Nanobody mutations against a Pedobacter DinB family protein

The target is a DinB family protein from Pedobacter: MNNQATDKIIEDTRIIRERFVELVDGLTIEQLNRIPAGFANNIAWNFGHIVISQQTLCYDRGGFKGVIDPAFIPKYARGSKPEGFISAVEIGELKQLAFSLTDRLATDLENGYFQGFQPFVTLFGMQVRNAAEAAAYSISHDHLHLGYAMAQRKIVR

The starting nanobody, numbered sequentially along its chain, is: EVQLQASGGGLVQAGGSLRLSCAASGSDFSDYSYAWYRQSPGKERELVAKSFGRYTDYADSVKGRFTISNDAAKNTVDLQMNSLKPEDTAVYYCNAERSPLLRPRGGKYNVWGQGTQVTVSS

All structures and binding effects described here are computed predictions rather than measurements.

With R103H, the first trial, binding is expected to decrease relative to the starting design. Arg103, in the binder's CDR3, lies along a target loop, touching Lys65 and Pro70, hydrogen bonding to the backbone of Gly66 and pairing main chains with Val67. With histidine, the binder cannot be placed reliably. Arginine's reach and hydrogen bond donors probably suit this loop despite the positive Lys65 nearby, and it stays.

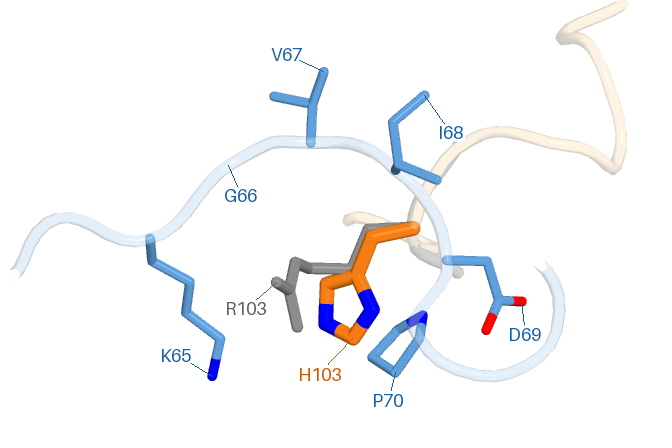
R103H is shown with the old side chain in gray, the new one in orange and target residues Lys65 through Pro70 in blue. These views use one predicted model apiece and draw its polar contacts as dashes; some don't hold up in repeat predictions, and the text doesn't count them.

The interface after Y34R is predicted to be more stable. Neither tyrosine nor arginine at this CDR1 position makes a lasting contact with the target. Elsewhere, the backbone of binder Arg54 gains a hydrogen bond to target Asp103, so the effect may be indirect, though the contacts do not show how it arises. This variant becomes the working design.

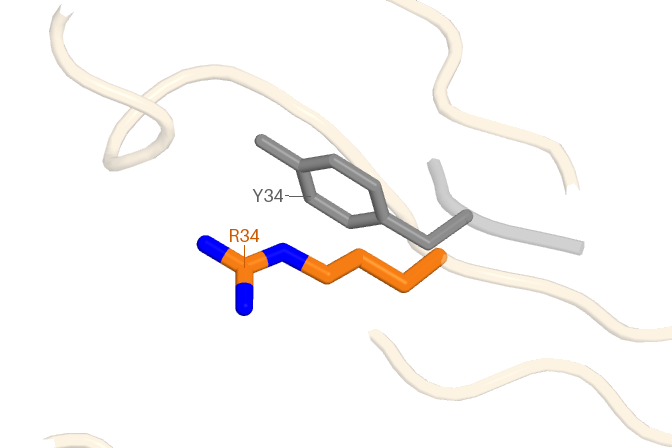
Y34R is shown with no target residue near enough to draw.

The bottom line on P100L with R103V is much poorer predicted binding. In the working design, CDR3 rests Pro100 against target Glu93 and runs Arg103 along the target loop from Lys65 to Pro70. The double mutant has no dependable binding mode. Valine cannot supply arginine's side-chain hydrogen bonds, and replacing proline may loosen CDR3, but the two effects cannot be separated. Both mutations are dropped.

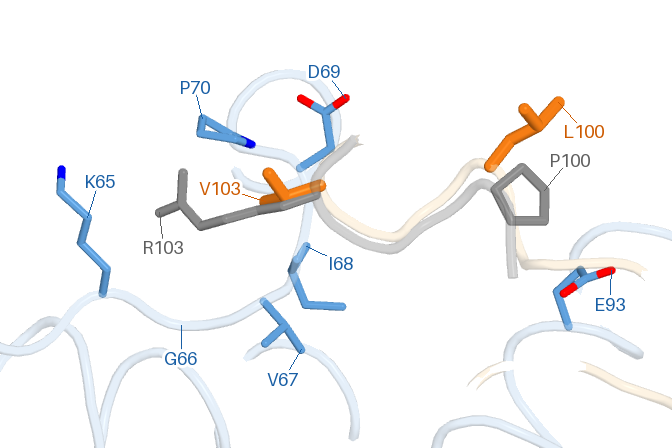
P100L and R103V are shown with target Lys65 through Pro70 and Glu93.

Setting D57Y against the working design gives the variant a large advantage in predicted binding. Asp57, in CDR2, has no persistent partner, whereas tyrosine reaches Ala88 and Val89 on a target helix. An aromatic ring plausibly covers these small nonpolar side chains much better than a carboxylate can. Binder Phe52 also gains contact with target Val89 and Gly92, and binder Lys50 forms a salt bridge with target Glu93. Meanwhile binder Asp31 loses its bridge to target Arg104, and binder Arg54 leaves the similarly charged target Arg14. D57Y joins Y34R in the working design.

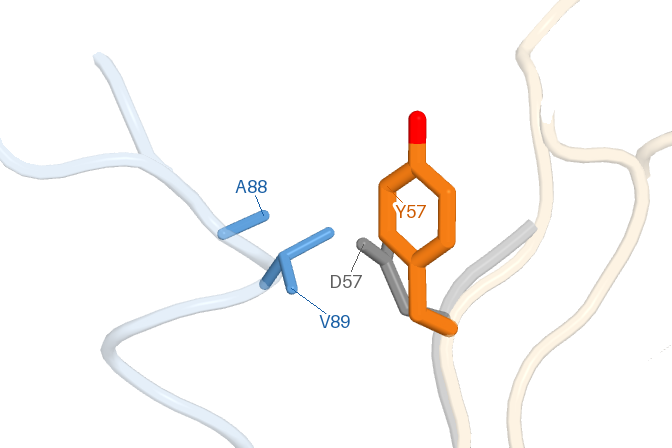
D57Y is shown beside target Ala88 and Val89, with the old binder laid onto the new pose.

Once L101Y and R103E are introduced together, binding is expected to fall sharply. Leu101 of CDR3 nestles among target Phe72, Leu94 and Leu97 and shares a main-chain hydrogen bond with Asp69, while binder Arg103 holds the adjoining loop. The variant yields no trustworthy complex, even though glutamate might seem a good match for target Lys65. Tyrosine may be too bulky for the hydrophobic patch, glutamate may fail to hold the loop's backbone, or both. Neither is kept.

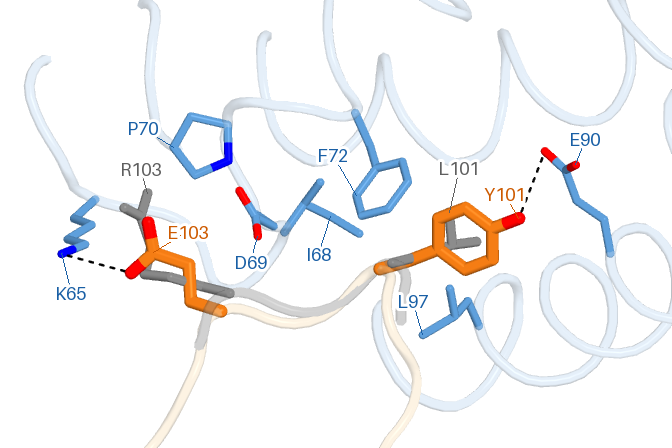
L101Y and R103E are shown with target residues including Lys65, Asp69, Phe72 and Leu97.

After R54G, the modelled interface is less stable. By now Arg54, in CDR2, forms a salt bridge with target Glu18, while glycine only grazes target Asp103. The binder also shifts: Lys50 loses target Glu93, Phe52 trades target Val89 and Gly92 for Phe99, and Asp31 and Ser99 pick up target Arg104 and Leu97, respectively. Either the missing side chain or glycine's backbone freedom could be responsible. Arg54 is retained.

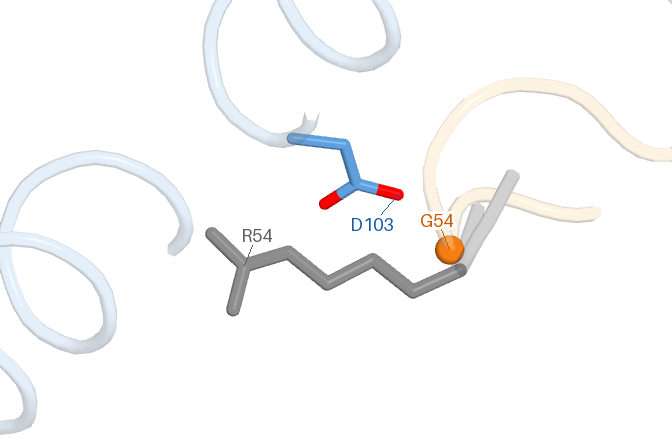
R54G is shown near target Asp103, with the old binder superposed on the new pose.

For K50R, the verdict is far weaker predicted binding. Lys50 of CDR2 pairs with target Glu93, yet arginine, with the same charge, leaves the binder's placement uncertain. The larger guanidinium group may not fit where lysine does, and the working design keeps lysine.

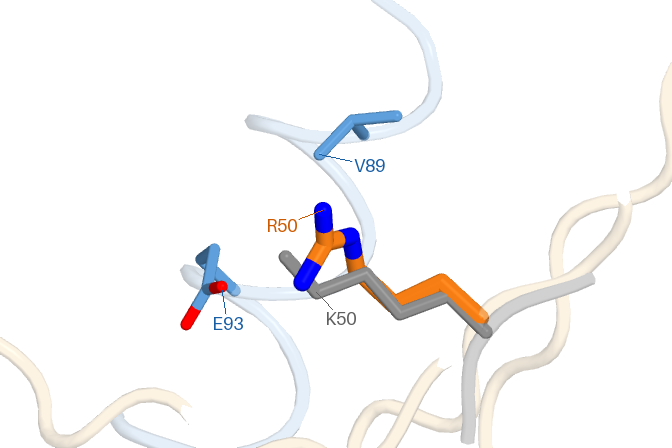
K50R is shown by target Val89 and Glu93, with the variant laid onto the earlier design's pose.

Between F52I and the working design, computed binding strongly favors the working design. Phe52, in CDR2, lies across Val89, Gly92, Glu93 and Gln96 of the target helix. Isoleucine keeps all but Val89. Binder Tyr55, however, loses target Val21 and Gln96. Binder Tyr57 gains contact and a hydrogen bond at target Gly92, and binder Glu97 moves clear of target Glu93, but these changes evidently do not compensate. A flat ring probably fits the shallow surface over a helical glycine better than a branched side chain does, so Phe52 remains.

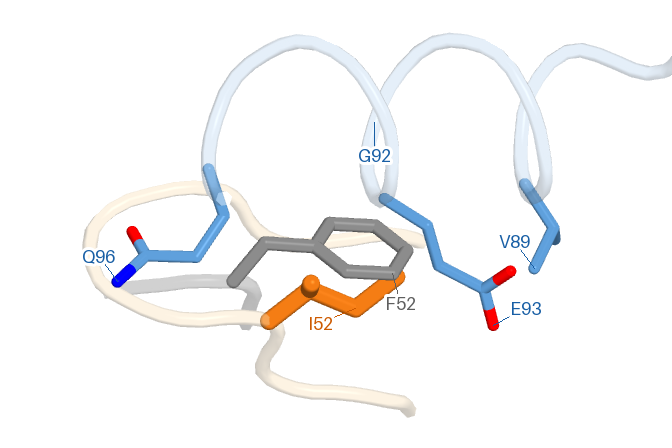
F52I is shown against target Val89, Gly92, Glu93 and Gln96.

With R54K, binding is expected to stay about level with the working design. Lysine gives up the salt bridge to target Glu18 and only brushes target Gln96. That bridge therefore seems dispensable, and the earlier glycine penalty more likely reflects a looser CDR2 or the loss of a long, positive side chain. The working design is unchanged.

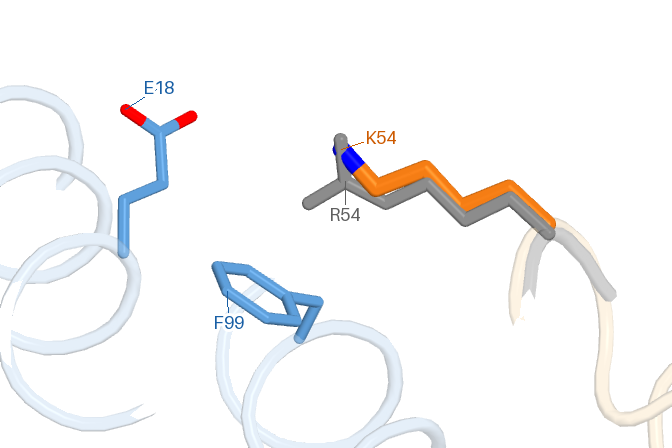
R54K is shown with target Glu18 and Phe99.

The interface after S33V is predicted to be much less stable. Ser33, in CDR1, makes only glancing contact with target Glu93, but with valine no convincing complex emerges. So slight a contact does not explain so large an effect, although there may be room here only for something small and polar. Serine stays.

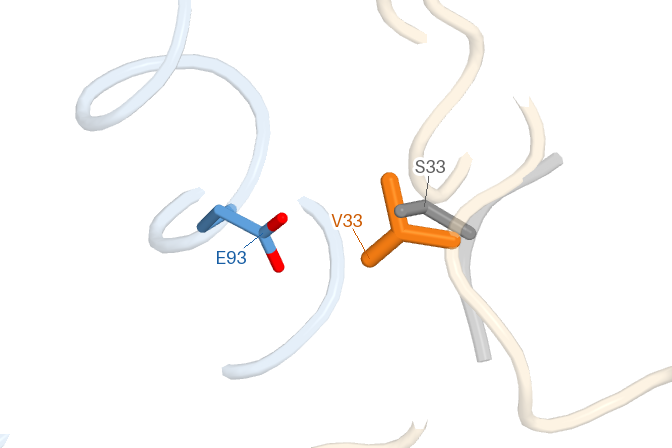
S33V is shown near target Glu93, with the variant superposed on the earlier design's pose.

The upshot of S30V is markedly poorer predicted binding. Ser30, also in CDR1, skims target Gln96, and valine has no regular partner. Binder Asp31 actually recovers its salt bridge with target Arg104, so the contacts leave the size of this loss unexplained. The mutation is set aside.

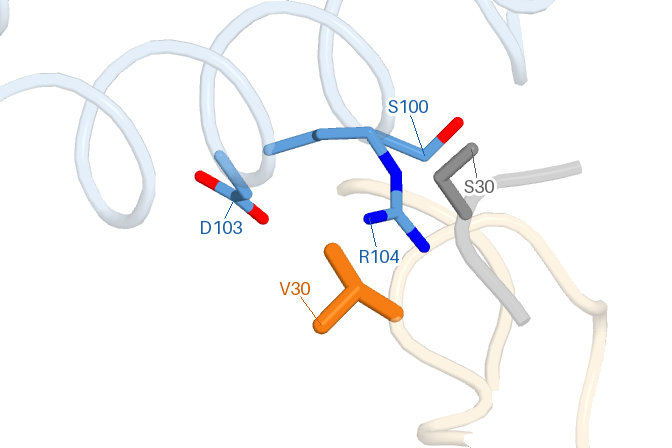
S30V is shown with target Ser100, Asp103 and Arg104, with the old binder laid onto the new pose.

Compared with Y57N, the working design has a large advantage in modelled binding. Asparagine removes the CDR2 ring that covers target Ala88 and Val89, and the binder no longer has a well-defined position. Both aspartate and asparagine fare far worse than tyrosine, which suggests that its benefit comes from size and nonpolar surface more than from removing a negative charge. Tyr57 is kept.

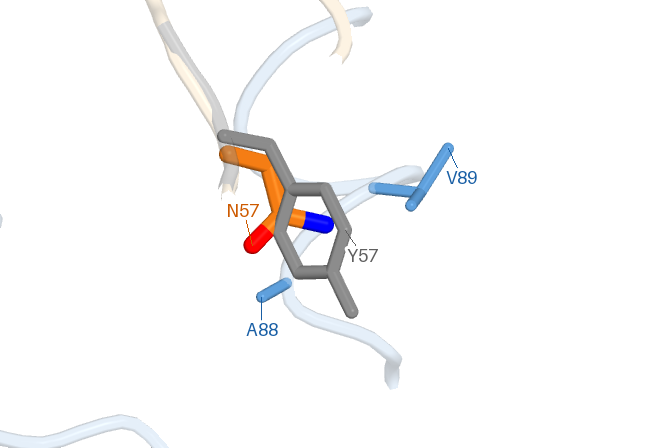
Y57N is shown beside target Ala88 and Val89, with the variant laid onto the earlier design's pose.

When R98H and P104R are made together, binding is expected to increase. Both lie in CDR3. Binder position 98 has no sustained target contact before or after, and at position 104 arginine gives up proline's contact with target Asp69 without finding another. Elsewhere, binder Pro100 settles against target Phe72, while target Glu93 loses both its salt bridge with binder Lys50 and its unfavorable closeness to binder Glu97. The loop may be better seated, though this trial cannot say which mutation is responsible. Both enter the working design.

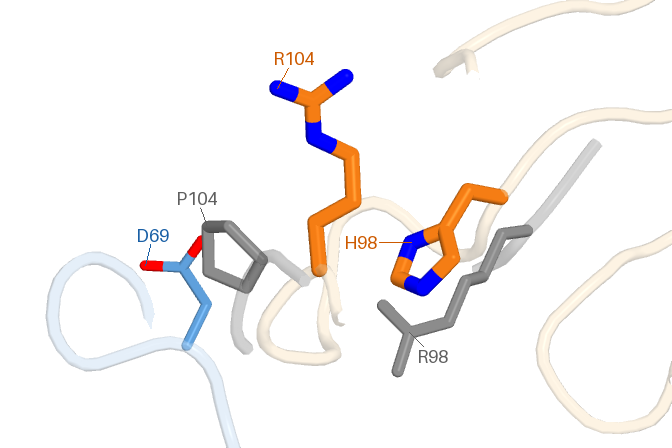
R98H and P104R are shown with target Asp69.

K50R, made in this new background, leaves the computed interface far less stable. Binder Lys50 now only lightly contacts target Val89 and Glu93, and arginine keeps just the faint contact with Val89. Arginine is thus disfavored whether or not lysine starts out in a salt bridge, which points to shape, although the contacts reveal no specific clash. Lys50 stays.

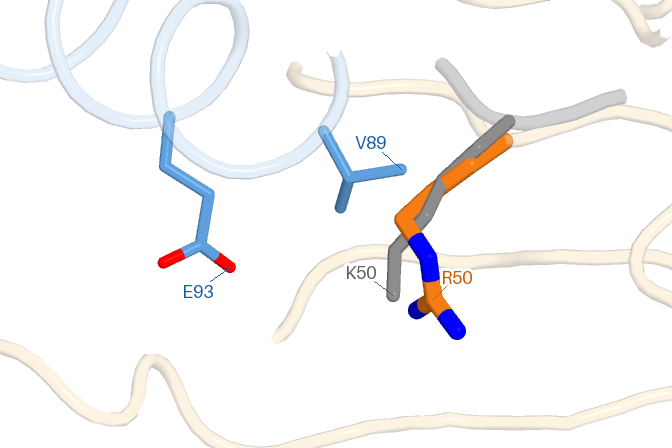
K50R is shown with target Val89 and Glu93.

The net result of R104P is weaker predicted binding. This restores the binder's original proline while keeping His98. The proline makes marginal contact with target Asp69, where arginine has none, but binder Pro100 loses target Phe72 and binder Glu97 again approaches target Glu93. The reversal shows that binder Arg104 contributes, at least alongside His98, perhaps by freeing CDR3 from proline's backbone constraint. Arginine is retained.

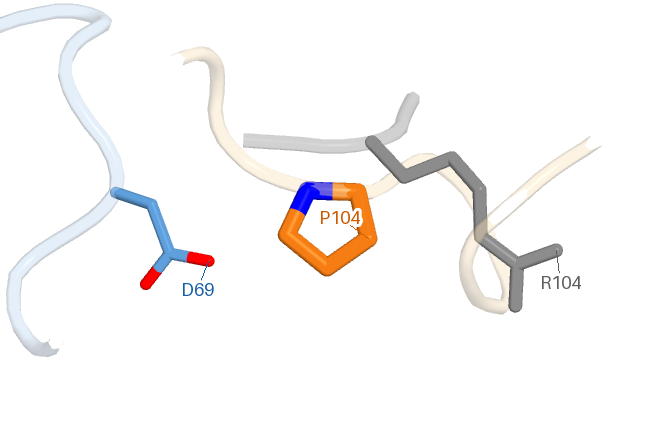
R104P is shown next to target Asp69.

Weighing E97N against the working design, predicted binding favors the working design. Neither residue at this CDR3 position consistently touches the target. With asparagine, binder Lys50 regains its salt bridge to target Glu93 and binder Leu101 also contacts that glutamate, so the contacts do not account for the decline. Glu97 may help organize the binder itself, and it stays.

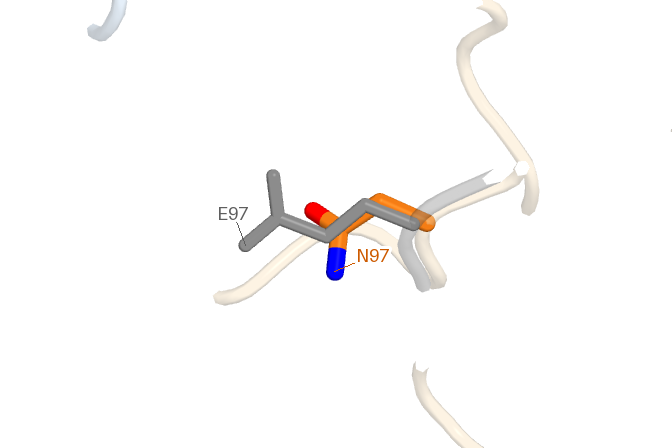
E97N is shown with no target residue close enough to include.

The best design overall carries Y34R, D57Y, R98H and P104R. It has a confidently modelled interface and is predicted to bind far better than the starting nanobody.

Its sequence is: EVQLQASGGGLVQAGGSLRLSCAASGSDFSDYSRAWYRQSPGKERELVAKSFGRYTYYADSVKGRFTISNDAAKNTVDLQMNSLKPEDTAVYYCNAEHSPLLRRRGGKYNVWGQGTQVTVSS

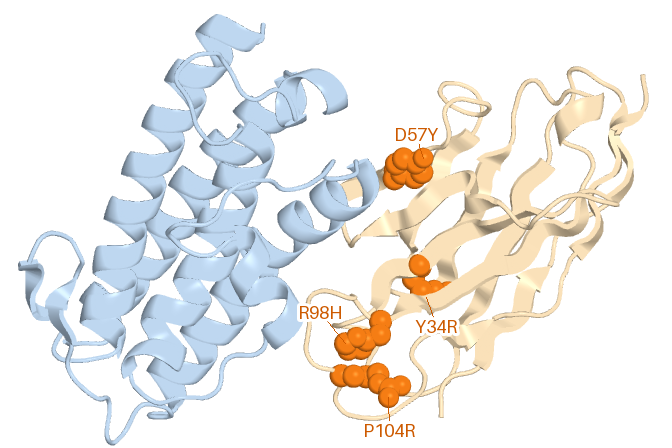
The whole final complex is shown with the target in pale blue, the binder in pale orange and the side chains that differ from the start as orange spheres.

Against this target, the predictions favor an aromatic CDR2 laid over the helical surface. Binder Tyr57 covers target Ala88 and Val89, binder Phe52 lies over target Gly92 and its neighbors, and binder Tyr55, never itself mutated, meets target Val21, Lys95, Gln96 and Phe99. In CDR3, the favored design places Leu101 in the target patch of Phe72, Leu94 and Leu97, flanked by nonpolar Pro100 and Leu102. Binder Ser99 hydrogen bonds to target Glu93, and binder Arg103 offers a long hydrogen bond donor to the target loop around Gly66.

Around that core, the predictions prefer Arg34, Glu97 and Arg104 on the binder, although none has a steady target contact, and they accept arginine or lysine at position 54. Individual salt bridges are a poor guide, since they appear in weaker-ranked variants and vanish in better ones. The binder changes to avoid, as predicted, are a short polar residue at 57, isoleucine at 52, arginine at 50, glycine at 54, valine in place of Ser30 or Ser33, and replacing Arg103.